# Reshaping a minibinder against a Deinococcus hydrolase

The target is a predicted HD superfamily hydrolase from Deinococcus.

Target sequence: MLASNLARPPAHDAWIQLYSGVAFDLLNPDPATIHPQDIAVALSRQPRFGGHTLRPYSVAQHSLVVAHLLQITGHGPAVVLQGLLHDATEAFVVDVPRPLKALLPEYRVIEDRVWRAVAARFDLPAELGPAVKWADEEALLHEAHHLLPGGPNGWGGVPELRAPAVLRLTMHEEQARAQFLRRLAELTGEVAA

Starting minibinder: MADSEDDEDLDDWQLFLRLISAYVVKLYGGKKASEPPGKIDYSQVAEVTGMTVEELKALAAAF

The predicted pose of the binder on its target:
Amino acid sequence: MLASNLARPPAHDAWIQLYSGVAFDLLNPDPATIHPQDIAVALSRQPRFGGHTLRPYSVAQHSLVVAHLLQITGHGPAVVLQGLLHDATEAFVVDVPRPLKALLPEYRVIEDRVWRAVAARFDLPAELGPAVKWADEEALLHEAHHLLPGGPNGWGGVPELRAPAVLRLTMHEEQARAQFLRRLAELTGEVAA
Amino acid sequence: MADSEDDEDLDDWQLFLRLISAYVVKLYGGKKASEPPGKIDYSQVAEVTGMTVEELKALAAAF
Repeated sequence: MLASNLARPPAHDAWIQLYSGVAFDLLNPDPATIHPQDIAVALSRQPRFGGHTLRPYSVAQHSLVVAHLLQITGHGPAVVLQGLLHDATEAFVVDVPRPLKALLPEYRVIEDRVWRAVAARFDLPAELGPAVKWADEEALLHEAHHLLPGGPNGWGGVPELRAPAVLRLTMHEEQARAQFLRRLAELTGEVAA
Repeated sequence: MADSEDDEDLDDWQLFLRLISAYVVKLYGGKKASEPPGKIDYSQVAEVTGMTVEELKALAAAF
């Protein structure tokens, strides 16, 4: 039984309970039910690469790297926020790998609706620009170097990495959640919930 | 010996951010601001890496 004591669920069955107790409607996502803490908790527990990395590594950590890359390349808070939240739909519908998404056209429709609700909640554009796409790809190269068993072979490599061959990139879930919330609060001007 | 006193000031996450910031300066430091990645914020990279702005500009091969 999903918890309905905090919010009345929709009449249909396509809803999930979030960490806050919200009954989140997957068919008609409501921006007013999207809260920073629910995103941060879920993304800090969501594995990158389907969990096939040498060490645990979360979507929240990835989002922090993307935001960092945008910040050091001179983009303002609005673009940095787009980077921080570019994978925020995964807090609601989980990360589905691209080959599997190709087999699930209705998942793509649902994910797009959730994105539009996230974008409305945080005043983001419906389409993310090339800077966010660059930062996401750049983060991937570095993450692959440290997190995948073969490193980034064939992905271009990162020639200046002088650290141990594989950095652990360990960040406990509570740390990742707290850092994600702090960055989100800084970029939106909202008090962390 | 990963837990020496000197290593306690830079965990792997912080070292990772330091390395990717220096890499971005080296590879993209001469790029036009209107193209991805954009215009490097040398003061922020200096803070992350512990390098001076002058050192970072030299790394970017701006000379």

Every structure and outcome here is computed, and none has been confirmed by experiment.

## D12->E

What would you expect if D12->E were applied to the starting binder, our first reference?

Prediction: Expect much stronger binding, probably. This variant becomes the reference.

In the binder's first helix, D12 rests against target L167 and hydrogen-bonds to the backbone of R168. Glutamate keeps these contacts, packs against R168 and also bonds to the backbone of target L169. The charge is the same, so the extra methylene probably helps through reach, although contacts elsewhere shift too.

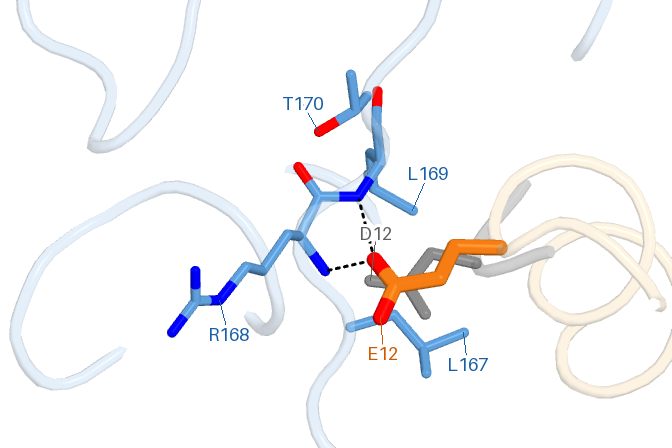
D12->E, with the old side chain gray, the new one orange, and target L167, R168, L169 and T170 blue. Only one of the repeated predictions is pictured each time, with dashes for its possible hydrogen bonds; only those that persist from model to model count as bonds in the text.

## W13->I

Would you rate W13->I as positive, negative or null for affinity?

Prediction: Strongly negative, most likely. W13 stays.

This first-helix tryptophan spreads across target Y57, Q61, L64, V65 and M171. Isoleucine reaches only target L169 and M171. Being hydrophobic is apparently not enough here, since a short, branched side chain cannot cover the surface that a broad indole ring does.

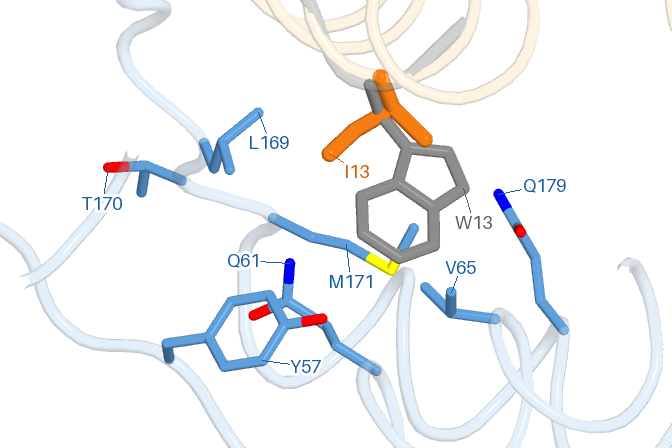
W13->I among target Y57, Q61, V65, L169 and M171.

## T49->Q

Would the binder bind better or worse after T49->Q?

Prediction: Worse, apparently. The reference keeps T49.

T49, in the binder's second helix, only grazes target H68. Glutamine lies against that histidine and hydrogen-bonds to it, so the contacts do not explain the loss. An added hydrogen bond is no guarantee of improvement.

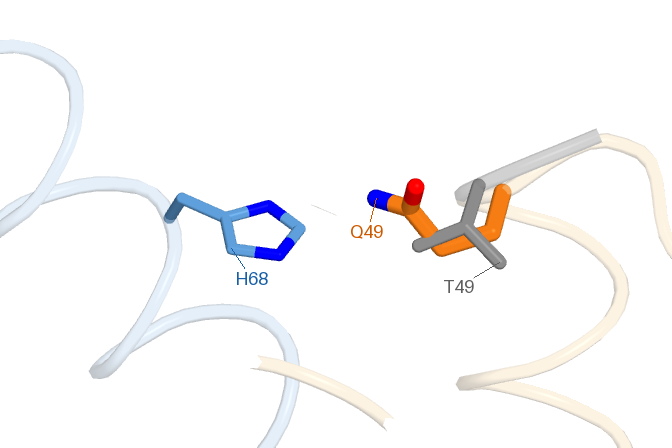
T49->Q beside target H68.

## G38->T + K39->A

Is binding increased, decreased or unchanged by G38->T + K39->A?

Prediction: Decreased. Neither change is kept.

In the binder's loop, G38 lightly touches target T73 and H75, while K39 makes backbone-to-backbone hydrogen bonds with target T73 and G74. The new threonine bonds to the T73 backbone, but binder positions 39 and 37 both lose their backbone bonds to the target. The loop may sit less comfortably, though we cannot say which change is responsible.

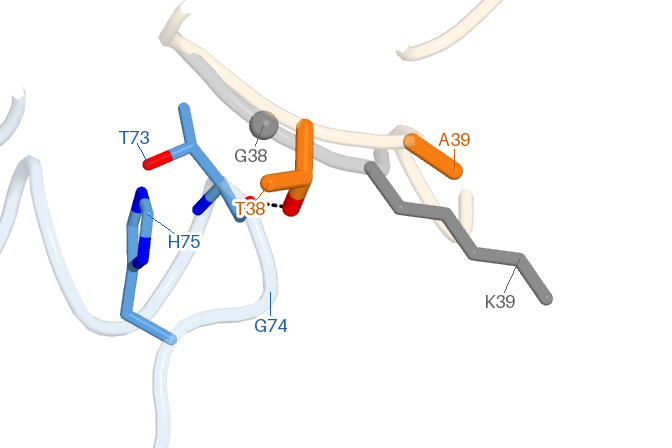
G38->T + K39->A alongside target T73, G74 and H75.

## Y23->F

Would one anticipate the Y23->F variant to bind less well than the reference?

Prediction: Yes, weaker binding is anticipated. Y23 remains.

From the binder's first helix, either ring lies against target E138, L141, H142 and L161. Local contacts therefore leave the result unexplained. Tyrosine's hydroxyl may suit this partly polar patch, but no specific hydrogen bond supports that idea.

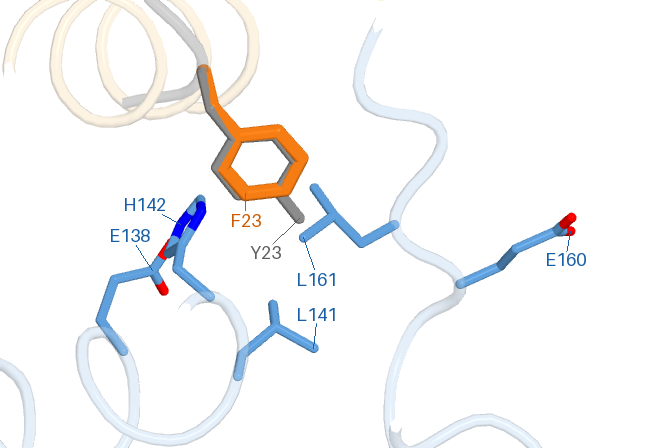
Y23->F with target E138, L141, H142, E160 and L161.

## V45->W

What would you expect from V45->W?

Prediction: Expect much weaker binding, likely. The change is dropped.

V45, in the binder's second helix, meets target I72 in a compact hydrophobic contact. With tryptophan, the binder cannot be placed reliably on the target, so there are no new contacts to interpret. The ring may simply be too bulky for this position.

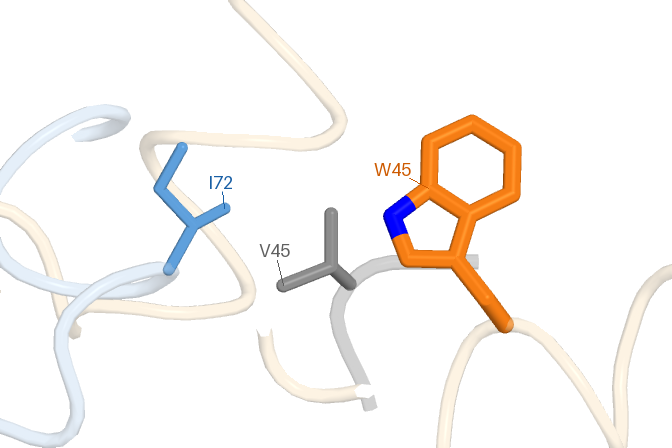
V45->W near target I72, with the variant laid onto the earlier design's pose.

## L17->H

Is L17->H positive, negative or null for affinity?

Prediction: Strongly negative, most likely. L17 is retained.

L17 extends from the binder's first helix onto target H68. The histidine variant has no dependable bound arrangement, which leaves the cause uncertain. A rigid, polar ring may be a poor substitute for leucine's pliable hydrocarbon surface.

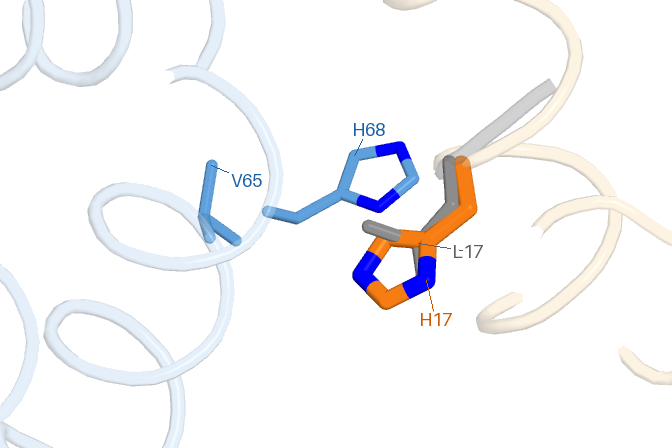
L17->H with target V65 and H68.

## V48->I + A62->Q

Would binding be better or worse after V48->I + A62->Q?

Prediction: Better. Both changes join E12 in the reference.

V48, in the binder's second helix, contacts target Q71, and the longer isoleucine also reaches target I72. In the binder's third helix, position 62 rests on target P164 as either alanine or glutamine. Added hydrophobic packing at I72 is a plausible explanation, but neither change is tested alone, so the credit belongs to the pair.

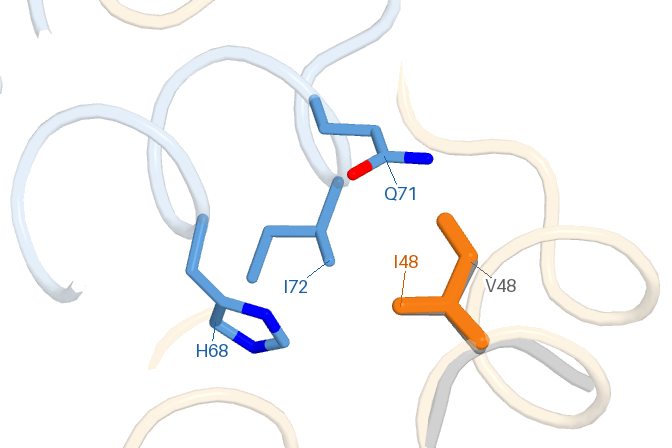
V48->I beside target H68, Q71 and I72.

## L10->Q

How would you classify binding after L10->Q: increased, decreased or unchanged?

Prediction: Essentially unchanged. The reference keeps L10.

L10, in the binder's first helix, makes no consistent contact with the target. Glutamine finds a hydrogen bond to target Q179, while binder W13 trades contact with target L64 for Y57. A bond at the edge of an interface may do little more than replace one to water.

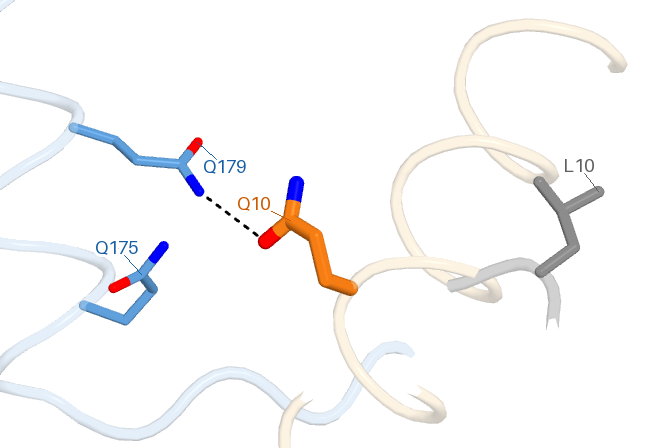
L10->Q near target Q175 and Q179, with the old binder laid onto the new pose.

## F16->I

Should we anticipate the F16->I variant to bind less well than the reference?

Prediction: Yes, much weaker binding is anticipated. F16 stays.

This first-helix ring spans target V65, H142, H146 and L169. Isoleucine holds only L169, and the binder shifts on the target. Binder E12 loses its hydrogen bond and salt bridge to target R168, and binder W13 leaves target Q61. The phenylalanine seems to anchor the helix, positioning its neighbours as well as supplying contact itself.

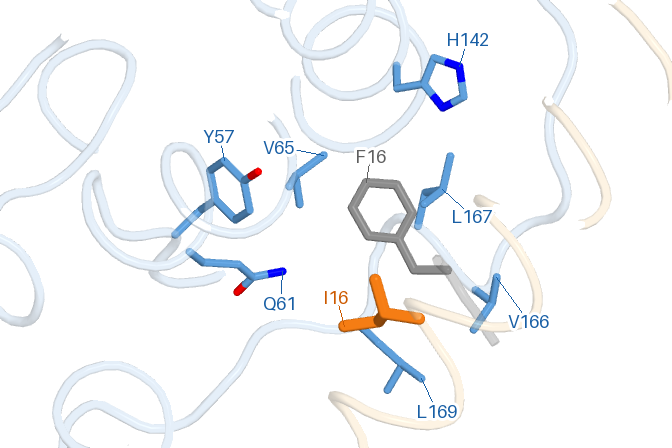
F16->I among target V65, H142, V166, L167 and L169.

## I40->V

What would you expect if I40->V were applied to the reference?

Prediction: Expect stronger binding, probably. V40 is carried forward.

I40, in the binder's loop, only brushes target I72, whereas valine settles against target T73. The gain comes even though binder E12 loses its salt bridge to target R168. Removing a carbon while keeping the branched shape may let the loop fit more snugly.

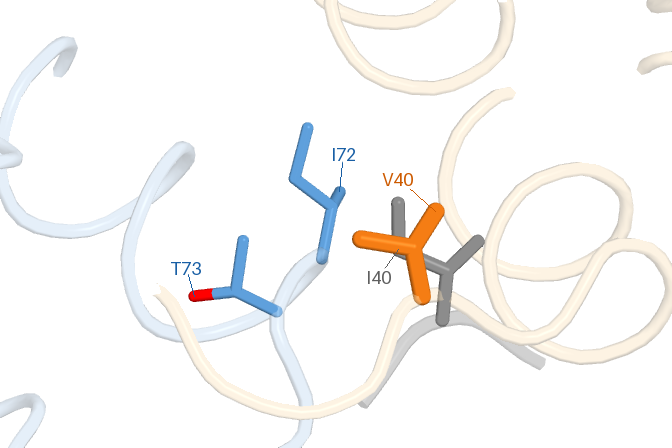
I40->V beside target I72 and T73.

## V45->F + I48->S

How would you rate V45->F + I48->S for affinity: positive, negative or null?

Prediction: Strongly negative, most likely. Both changes are discarded.

In the reference, these second-helix residues share target I72, and I48 also meets target Q71. In the variant the binder shifts: phenylalanine lands on target L141 and H142, serine finds no lasting partner, and binder P36 leaves target P130 and W134. Added bulk, lost hydrophobic surface or both could be responsible.

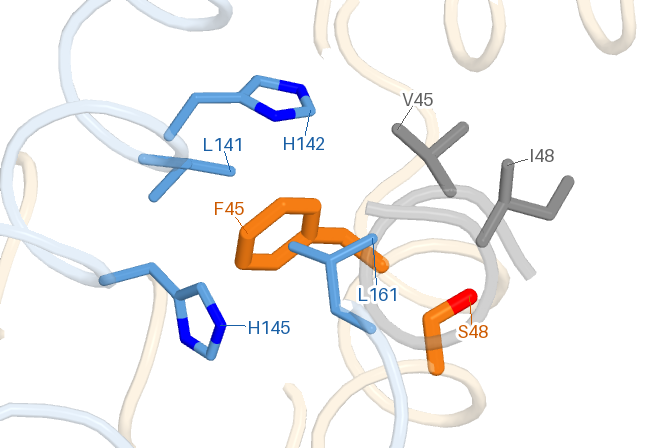
V45->F + I48->S with target L141, H142, H145 and L161, the old binder laid onto the new pose.

## P36->E

Does the binder fare better or worse with P36->E?

Prediction: Worse, apparently. P36 remains.

This proline in the binder's loop sits against target P130 and W134. Glutamate keeps P130 but loses the tryptophan. Proline rings pack well on aromatic faces and also stiffen loops, and a flexible, charged side chain probably does neither job as well.

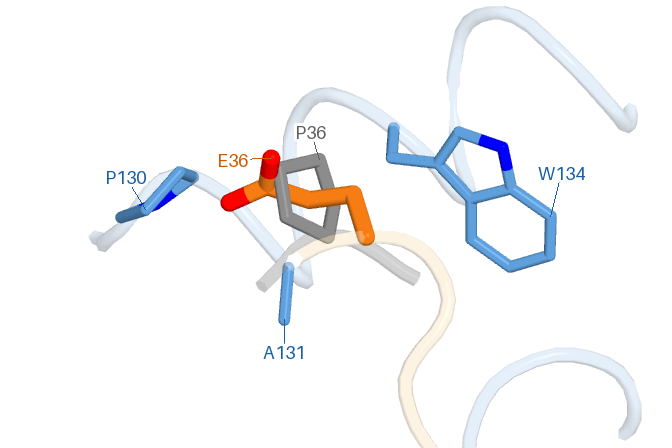
P36->E near target P130, A131 and W134.

## L10->Q with V40 in place

Now that the reference carries V40, is binding increased, decreased or unchanged by L10->Q?

Prediction: About unchanged again. L10 stays.

Here the first-helix leucine just skims target Q175, and glutamine once more hydrogen-bonds to target Q179. The same result in a second background suggests that this bond offers little net benefit.

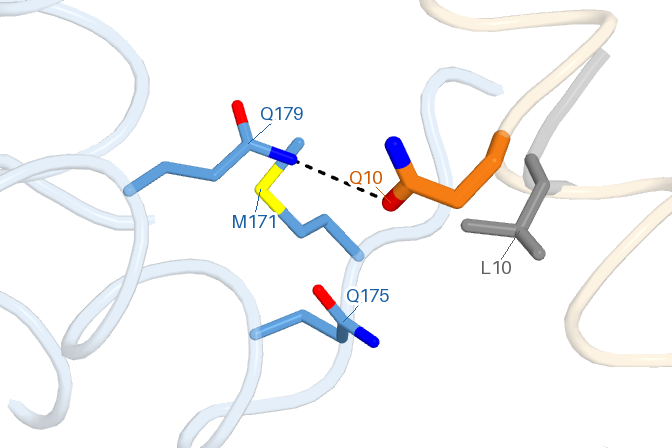
L10->Q with target M171, Q175 and Q179.

## V45->A

Would one anticipate the V45->A variant to bind less well than the reference?

Prediction: Yes, weaker binding is anticipated. V45 is kept.

Alanine still touches target I72 from the second helix, as valine does. However, binder I48 loses I72, binder V40 loses target T73, and binder Q62 loses target P164, while other contacts appear. Tryptophan fares much worse here, as does phenylalanine in its paired variant, so valine's intermediate size may be what seats this region.

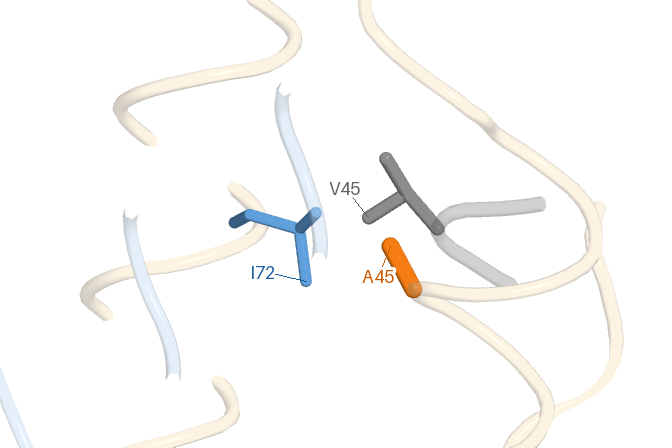
V45->A beside target I72.

## K39->P

What would you expect K39->P to do?

Prediction: Expect weaker binding, likely. The reference keeps K39.

In the binder's loop, proline preserves lysine's backbone bond with target G74 and packs against that glycine, but loses the bond with target T73. Proline has no backbone NH to donate, which may explain the cost, even though binder P37 picks up a bond to T73. The earlier alanine-containing variant also loses the link between position 39 and T73.

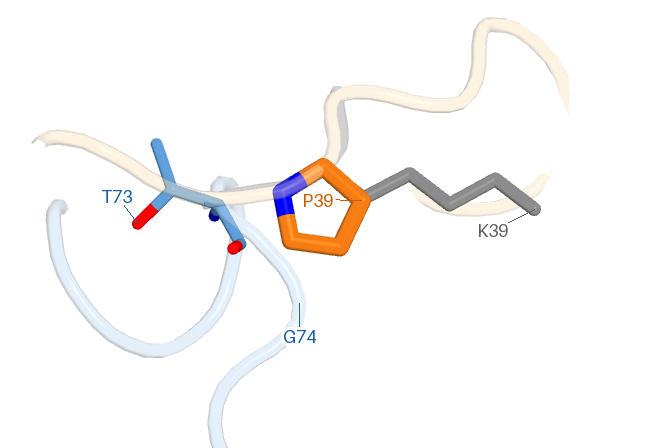
K39->P alongside target T73 and G74.

## L15->Q

Would you call L15->Q positive, negative or null for affinity?

Prediction: Null, most likely. L15 is retained.

L15, in the binder's first helix, leans on target L167, which glutamine hardly reaches. This leucine pairing appears dispensable, so hydrophobic contacts along the same helix need not carry equal weight.

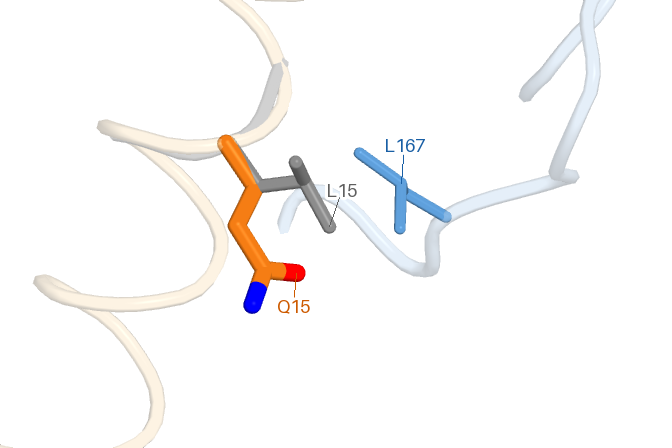
L15->Q beside target L167.

## F16->E

Would the binder bind better or worse after F16->E?

Prediction: Much worse, apparently. F16 stays.

Glutamate gives up the ring's contacts with target V65, H142, H146 and L169, turning instead to target L167 and the backbone of R168. Its first-helix neighbour E12 loses its own hold on R168. Since nonpolar isoleucine also does badly here, the missing aromatic ring is a likelier common cause than charge.

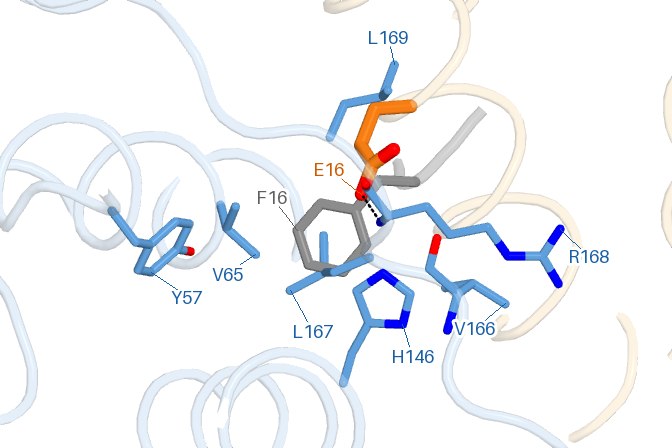
F16->E among target V65, H146, L167, R168 and L169.

## What does this target want from a binder?

The best design carries D12->E + I40->V + V48->I + A62->Q. It is predicted to bind far better than the starting binder, with a confidently modelled interface.

Final sequence: MADSEDDEDLDEWQLFLRLISAYVVKLYGGKKASEPPGKVDYSQVAEITGMTVEELKALAAQF

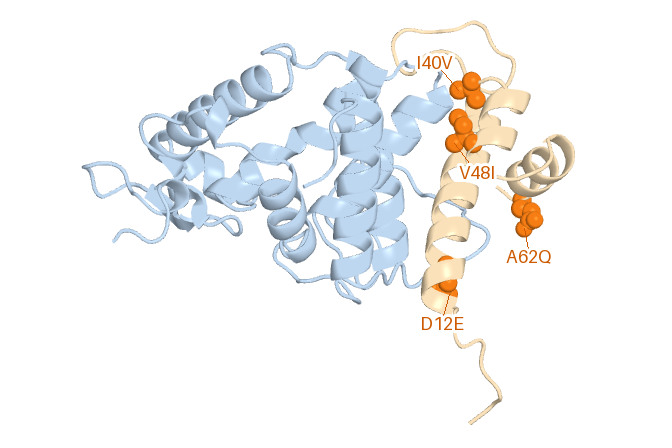
The whole final complex, with the target pale blue, the binder pale orange and the side chains that differ from the start as orange spheres.

On the binder's first helix, the predictions favor broad aromatic side chains, W13 and F16, around target V65, and a glutamate at 12 long enough to lie against target R168 while bonding to its backbone. They prefer leucine to histidine at 17 and tyrosine to phenylalanine at 23. Positions 10 and 15 tolerate glutamine without gaining from it.

In the binder's loop, they favor proline at 36 against target W134, a backbone at 39 able to bond with target T73 and G74, and a compact valine at 40. On the second helix, valine at 45 and isoleucine at 48 cover target I72, although I48 shows its benefit only together with Q62.

The predictions argue against replacing the aromatic anchors with smaller side chains, making position 45 very large or very small, and disturbing the loop's backbone bonds. New side-chain hydrogen bonds from positions 10 and 49 bring no predicted gain.